The target is a carbohydrate kinase PfkB domain-containing protein from Tessaracoccus defluvii.

Target sequence: MGFVEPDGERTFVTSPGVEQTLTDADFGLIDWTGGDSLYVSGYDLLYPETGPAVAALLDRYRPATLLVDPGPLVAEVPADLLDRVLAVTDVLSLNERELRILGEDDTGGRLRLLDRLPETGAVVARVGAEGAWLHRRGRAPELIPSLPVTVVDSTGAGDAHAGALLAGLAGGLELPEAVRLANAAGALAVTRAGSATGPTSAELAAALG

Starting minibinder sequence: SSEITLERVGLFVLVTIRNDRGRFDNAFLNPDGDVRIASETDNRVTLEFPDMTVTIYYRNGGKLIRIRR

All structures and binding effects here are computed predictions, untested by experiment.

## Candidate 1

The starting binder is our first template, the design to beat. What happens with Glu7Asp, Phe12Val and Ile65Gly, in strands 1, 2 and 7?

Result: Predicted binding is far weaker, and the template stays. In the template, Glu7 forms a salt bridge with target Arg192, Phe12 covers a hydrophobic target helix, and Ile65 pairs backbones with target Tyr39. The mutant cannot be placed reliably. Shortening these side chains probably removes important support, but we cannot single one out.

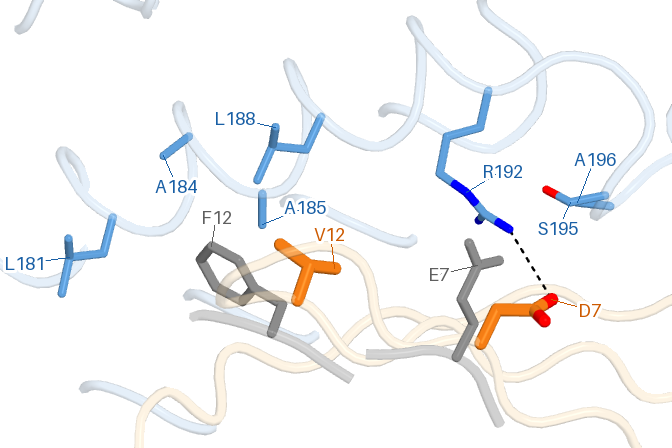
Phe12Val and Glu7Asp near target Leu181, Leu188 and Arg192, with old side chains gray, new ones orange and target residues blue. Dashes in these pictures mark polar contacts in a single prediction; the text goes by what most predictions agree on, which may be fewer bonds.

## Candidate 2

What does Asp25Val do in strand 3?

Result: It is predicted to be beneficial and joins the template. Aspartate rests against target Gly156, whereas valine makes a backbone-to-backbone hydrogen bond with target Ala160. Binder Ala27 and Phe28 also gain packing on target Ala185 and Ala167, respectively. Valine favors extended strands, so it may help align this stretch of backbone.

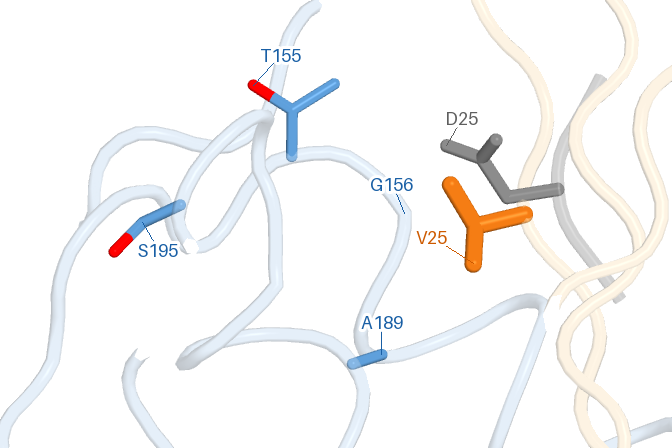
Asp25Val beside target Thr155 and Gly156.

## Candidate 3

How does Phe12Leu, in strand 2, compare with the template?

Result: Predicted binding is weaker, so phenylalanine stays. Its ring spans target Leu181, Ala184, Ala185 and Leu188, while leucine reaches only Ala185. Hydrophobic character alone seems insufficient without the size to cover this patch.

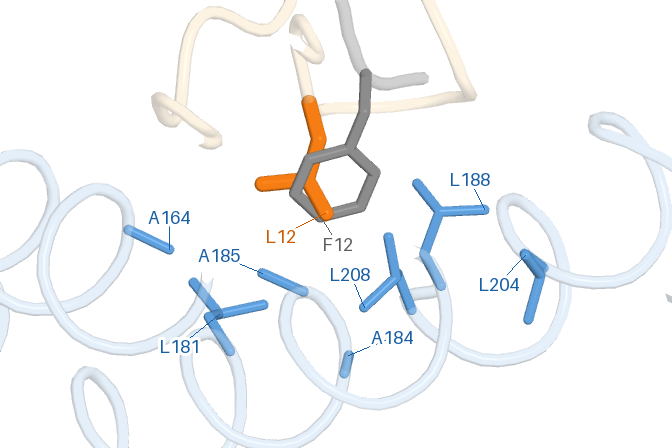
Phe12Leu facing target Leu181, Ala184, Ala185 and Leu188.

## Candidate 4

What if Val9Ser puts a hydroxyl on strand 1?

Result: The mutation is predicted to be neutral and is not kept. Serine lies against target Leu188 as valine does, suggesting that a small polar residue can also serve here.

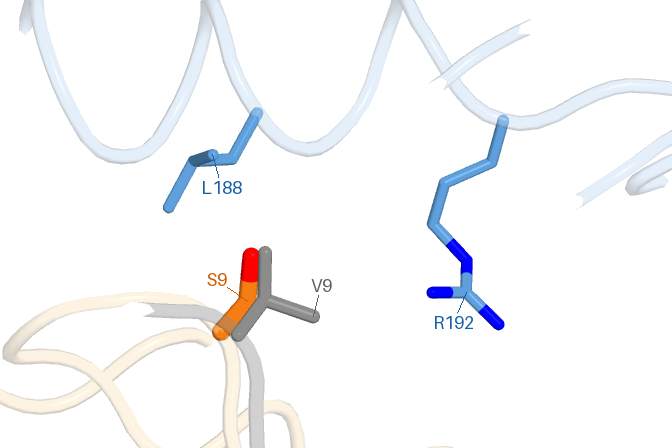
Val9Ser near target Leu188 and Arg192.

## Candidate 5

What should we expect from Leu14Met, Arg23Leu and Arg66Asn, in strands 2, 3 and 7?

Result: Predicted binding is about the same, and the template stands. Met14 trades target Leu188 and Arg192 for Ala189, and Leu23 gives up a salt bridge to target Asp153. Asn66 loses target Ile30 but stays against Trp32 and hydrogen-bonds to Asp36. The gains and losses may cancel.

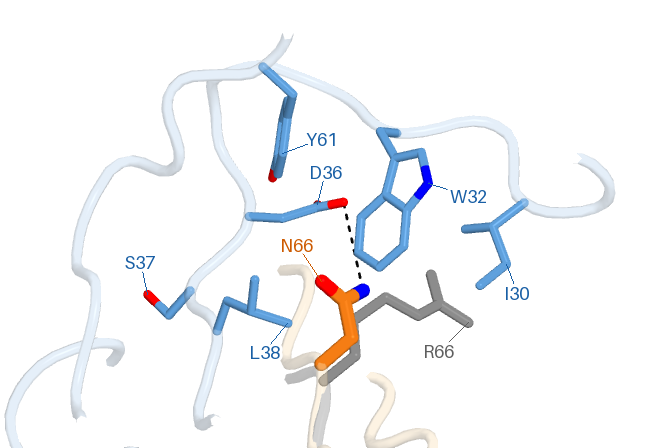
Arg66Asn among target Ile30, Trp32 and Asp36.

## Candidate 6

How do Glu7Lys, Leu14Val and Ile67Phe fare in strands 1, 2 and 7?

Result: They are predicted to be highly deleterious and are dropped. In the template, Glu7 and Leu14 meet target Arg192, while Ile67 fits against target Leu166 and Ala167. No dependable arrangement emerges for the mutant. Lysine may repel the arginine, valine may fall short, or phenylalanine may crowd the helix; this candidate cannot separate these explanations.

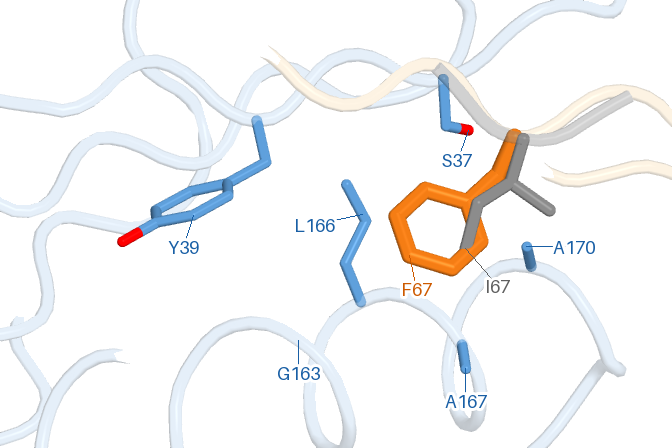
Ile67Phe near target Ser37, Leu166 and Ala167.

## Candidate 7

What follows from Arg23Tyr and Leu29Gly in strand 3, with Arg66Val in strand 7?

Result: The set is predicted to be harmless but is not adopted. Tyr23 exchanges the salt bridge with target Asp153 for packing on Thr155. Gly29 loses target Leu181, while Val66 keeps target Trp32 and Asp36 but loses Ile30. Neither arginine appears essential.

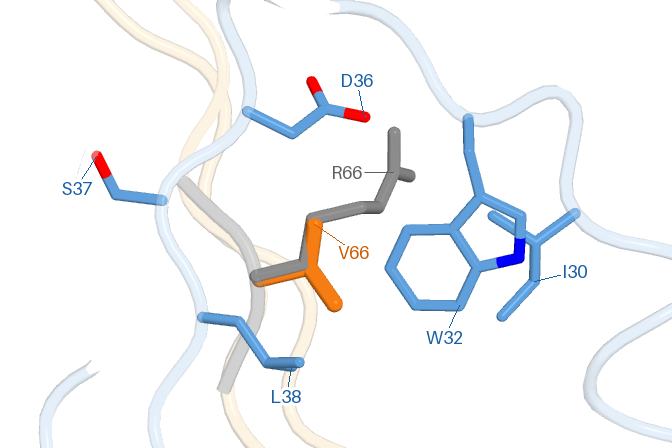
Arg66Val beside target Ile30, Trp32 and Asp36.

## Candidate 8

Does adding a side chain to strand 7 with Gly62Ser matter?

Result: Predicted binding is stronger, making this the new template. Glycine only grazes the target. Serine nestles among target Thr21, Leu22, Tyr47 and Thr50 and hydrogen-bonds to the Leu22 backbone. It probably fills a small vacancy while giving that backbone a polar partner.

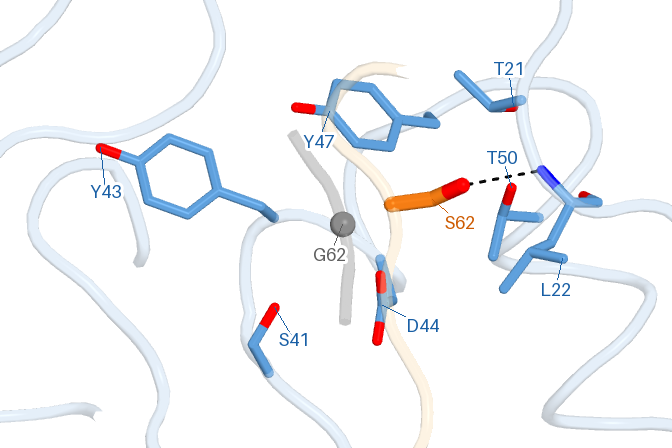
Gly62Ser among target Thr21, Leu22, Tyr47 and Thr50.

## Candidate 9

What happens when Phe28Arg brings a charge into strand 3?

Result: The mutation is predicted to be harmful and is discarded. Phenylalanine lies over target Gly163; arginine meets target Ala167 instead, and the binder shifts. Glycine leaves a helix's backbone exposed, a surface that may suit a flat, nonpolar ring better than a flexible, charged chain.

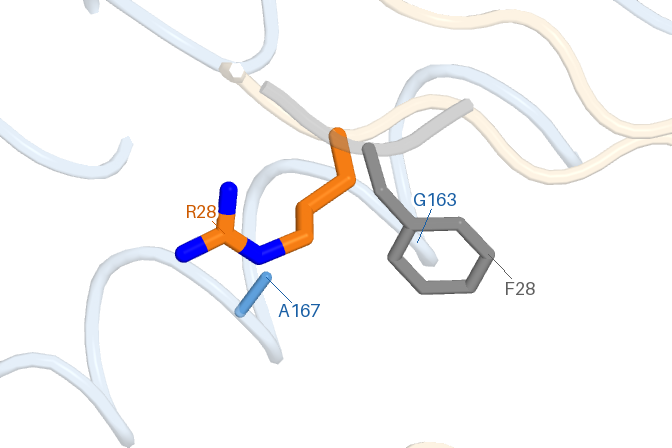
Phe28Arg opposite target Gly163 and Ala167.

## Candidate 10

What about Arg36Asn in strand 4, Leu64Ile in strand 7 and Arg69Ser at the tail?

Result: Together they are predicted to be neutral, leaving the template unchanged. Neither residue at binder position 36 holds a lasting contact. Ile64 keeps target Phe27 and swaps Trp32 and Val40 for Leu22 and Leu38, apparently comparable hydrophobic partners. Ser69 loses target Gly171 but retains the hydrogen bond to the Ala170 backbone.

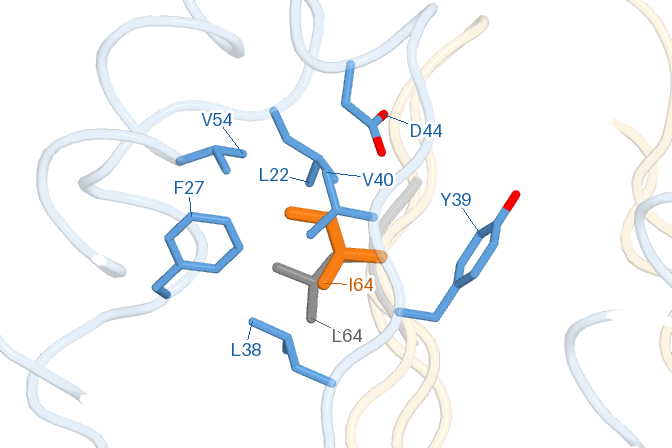
Leu64Ile among target Leu22, Phe27, Leu38 and Val40.

## Candidate 11

How does removing a charge from strand 7 with Lys63Ile play out?

Result: Predicted binding hardly changes, and the template keeps lysine. The salt bridge to target Asp159 and packing on Tyr39 disappear, but the binder's backbone still hydrogen-bonds to target Asp44. The charge pair seems dispensable.

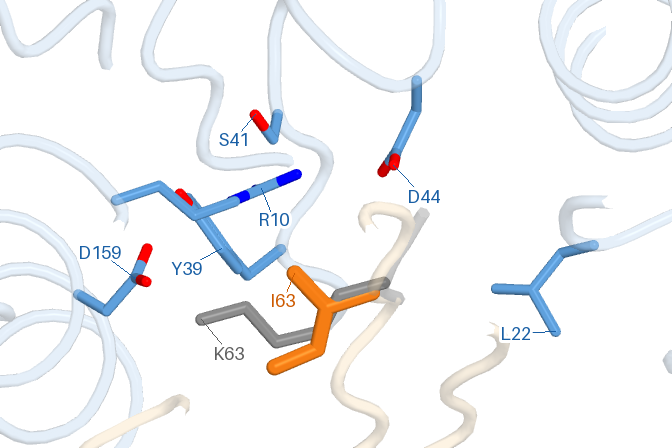
Lys63Ile near target Tyr39, Asp44 and Asp159.

## Candidate 12

What comes of Ile4Leu in strand 1, with Gly22Asn and Asn26Leu in strand 3?

Result: The combination is predicted to be helpful, and all three enter the template. Position 4 stays out of the interface, and position 22 loses only a glancing touch. Leu26 packs against target Asp159, replacing asparagine's hydrogen bond to its backbone, and binder Ala27 regains target Ala185. Better packing along strand 3 is plausible, though no single mutation can take the credit.

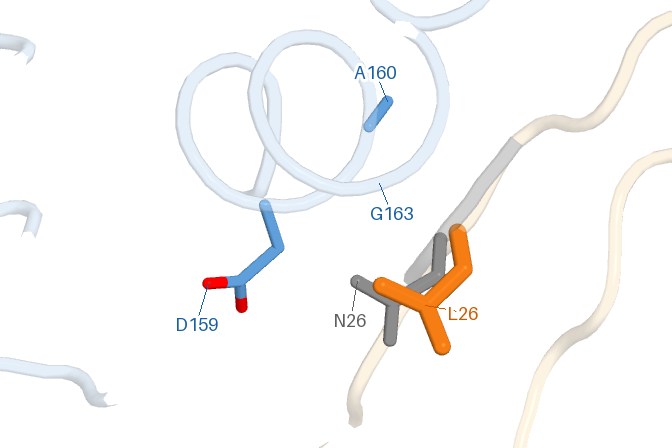
Asn26Leu beside target Asp159, Ala160 and Gly163.

## Candidate 13

What does Leu11Pro do in the loop between strands 1 and 2?

Result: It is predicted to be harmless, without displacing the template. Leucine has no consistent partner; proline reaches target Leu204, while binder Ala27 loses target Ala160. The loop apparently accommodates proline's restricted backbone.

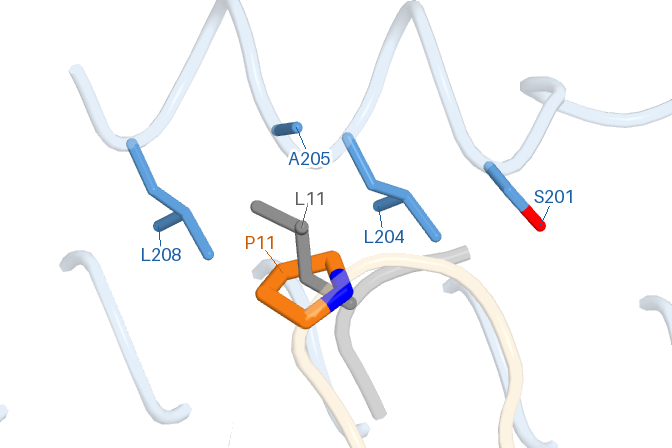
Leu11Pro near target Leu204 and Leu208.

## Candidate 14

Where do Phe28Tyr, Tyr57His and Lys63Pro, in strands 3, 6 and 7, take us?

Result: Predicted binding is much weaker, and none is retained. His57 preserves packing on target Leu22 and Ile30, but Tyr28 leaves target Gly163 and merely brushes Ala167. Pro63 touches target Asp159 without the salt bridge, the backbone bond to target Asp44 is lost, and the binder moves. Since isoleucine is tolerated at position 63, proline's missing backbone NH is a likelier cause than the lost charge, although the other mutations may contribute.

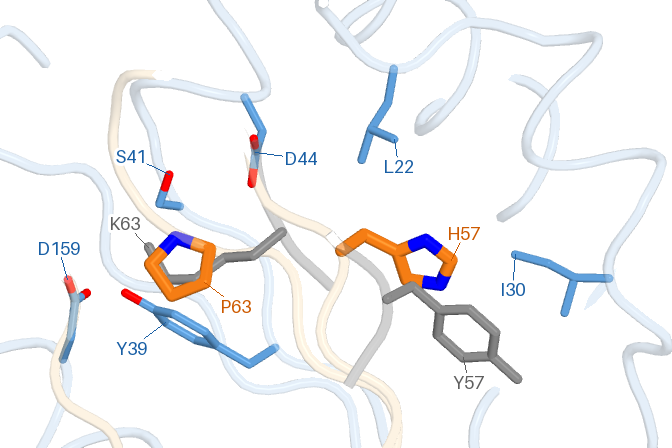
Lys63Pro and Tyr57His with target Leu22, Ile30, Asp44 and Asp159.

## Candidate 15

What if Arg69Glu reverses the charge at the binder's tail?

Result: The reversal is predicted to be neutral, and arginine remains. Arginine lies against target Ala170 and Gly171, bonding to the former's backbone, while glutamate only skims them. These terminal contacts seem to add little.

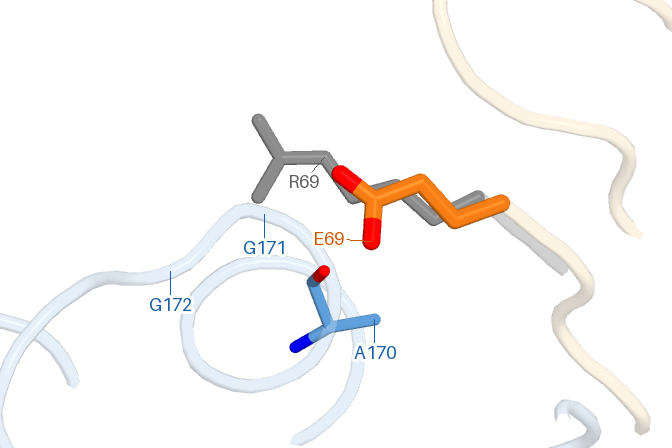
Arg69Glu beside target Ala170 and Gly171.

## Candidate 16

Does lengthening a loop side chain with Asp20Glu make a difference?

Result: Predicted binding is essentially unchanged, so the template stays. Neither residue engages the target persistently, which probably explains the indifference.

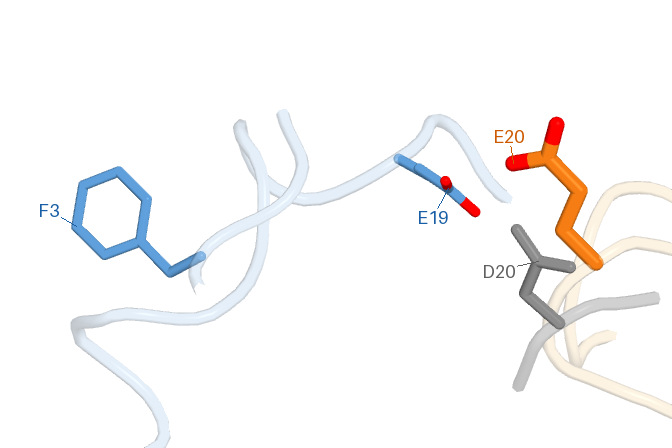
Asp20Glu with target Phe3 and Glu19.

## What does this target want from a binder?

The best design is candidate 12, carrying Ile4Leu, Gly22Asn, Asp25Val, Asn26Leu and Gly62Ser. Its interface is confidently modeled, and its predicted binding is far stronger than the starting binder's.

Final sequence: SSELTLERVGLFVLVTIRNDRNRFVLAFLNPDGDVRIASETDNRVTLEFPDMTVTIYYRNGSKLIRIRR

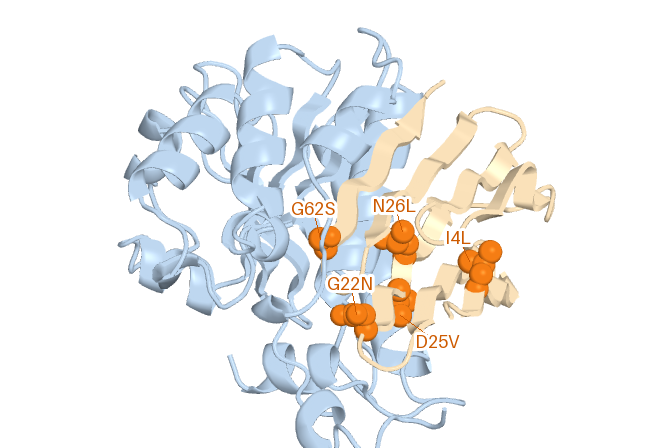
The final complex, with the target pale blue, the binder pale orange and side chains that differ from the start as orange spheres.

The predictions favor a binder that combines backbone hydrogen bonds with fitted nonpolar side chains. In strand 7, Ile65 and Ile67 pair with target Tyr39 and Ser37, and position 64 takes leucine or isoleucine against target Phe27. Small, polar Ser62 bonds to the backbone of target Leu22. In strand 3, the preference is for valine at 25 beside target Ala160, phenylalanine at 28 over target Gly163 and, less certainly, leucine at 26. Binder Phe12 supplies a broad ring for the target helix from Leu181 to Leu188.

The predictions argue against shrinking binder Phe12 or placing arginine at 28. Evidence from combined mutations also cautions against disturbing Glu7's salt bridge to target Arg192, or introducing proline at 63, glycine at 65 or a bulky ring at 67. Binder positions 9, 11, 20, 23, 66 and 69 appear more permissive, accepting the replacements tried with little predicted gain or loss.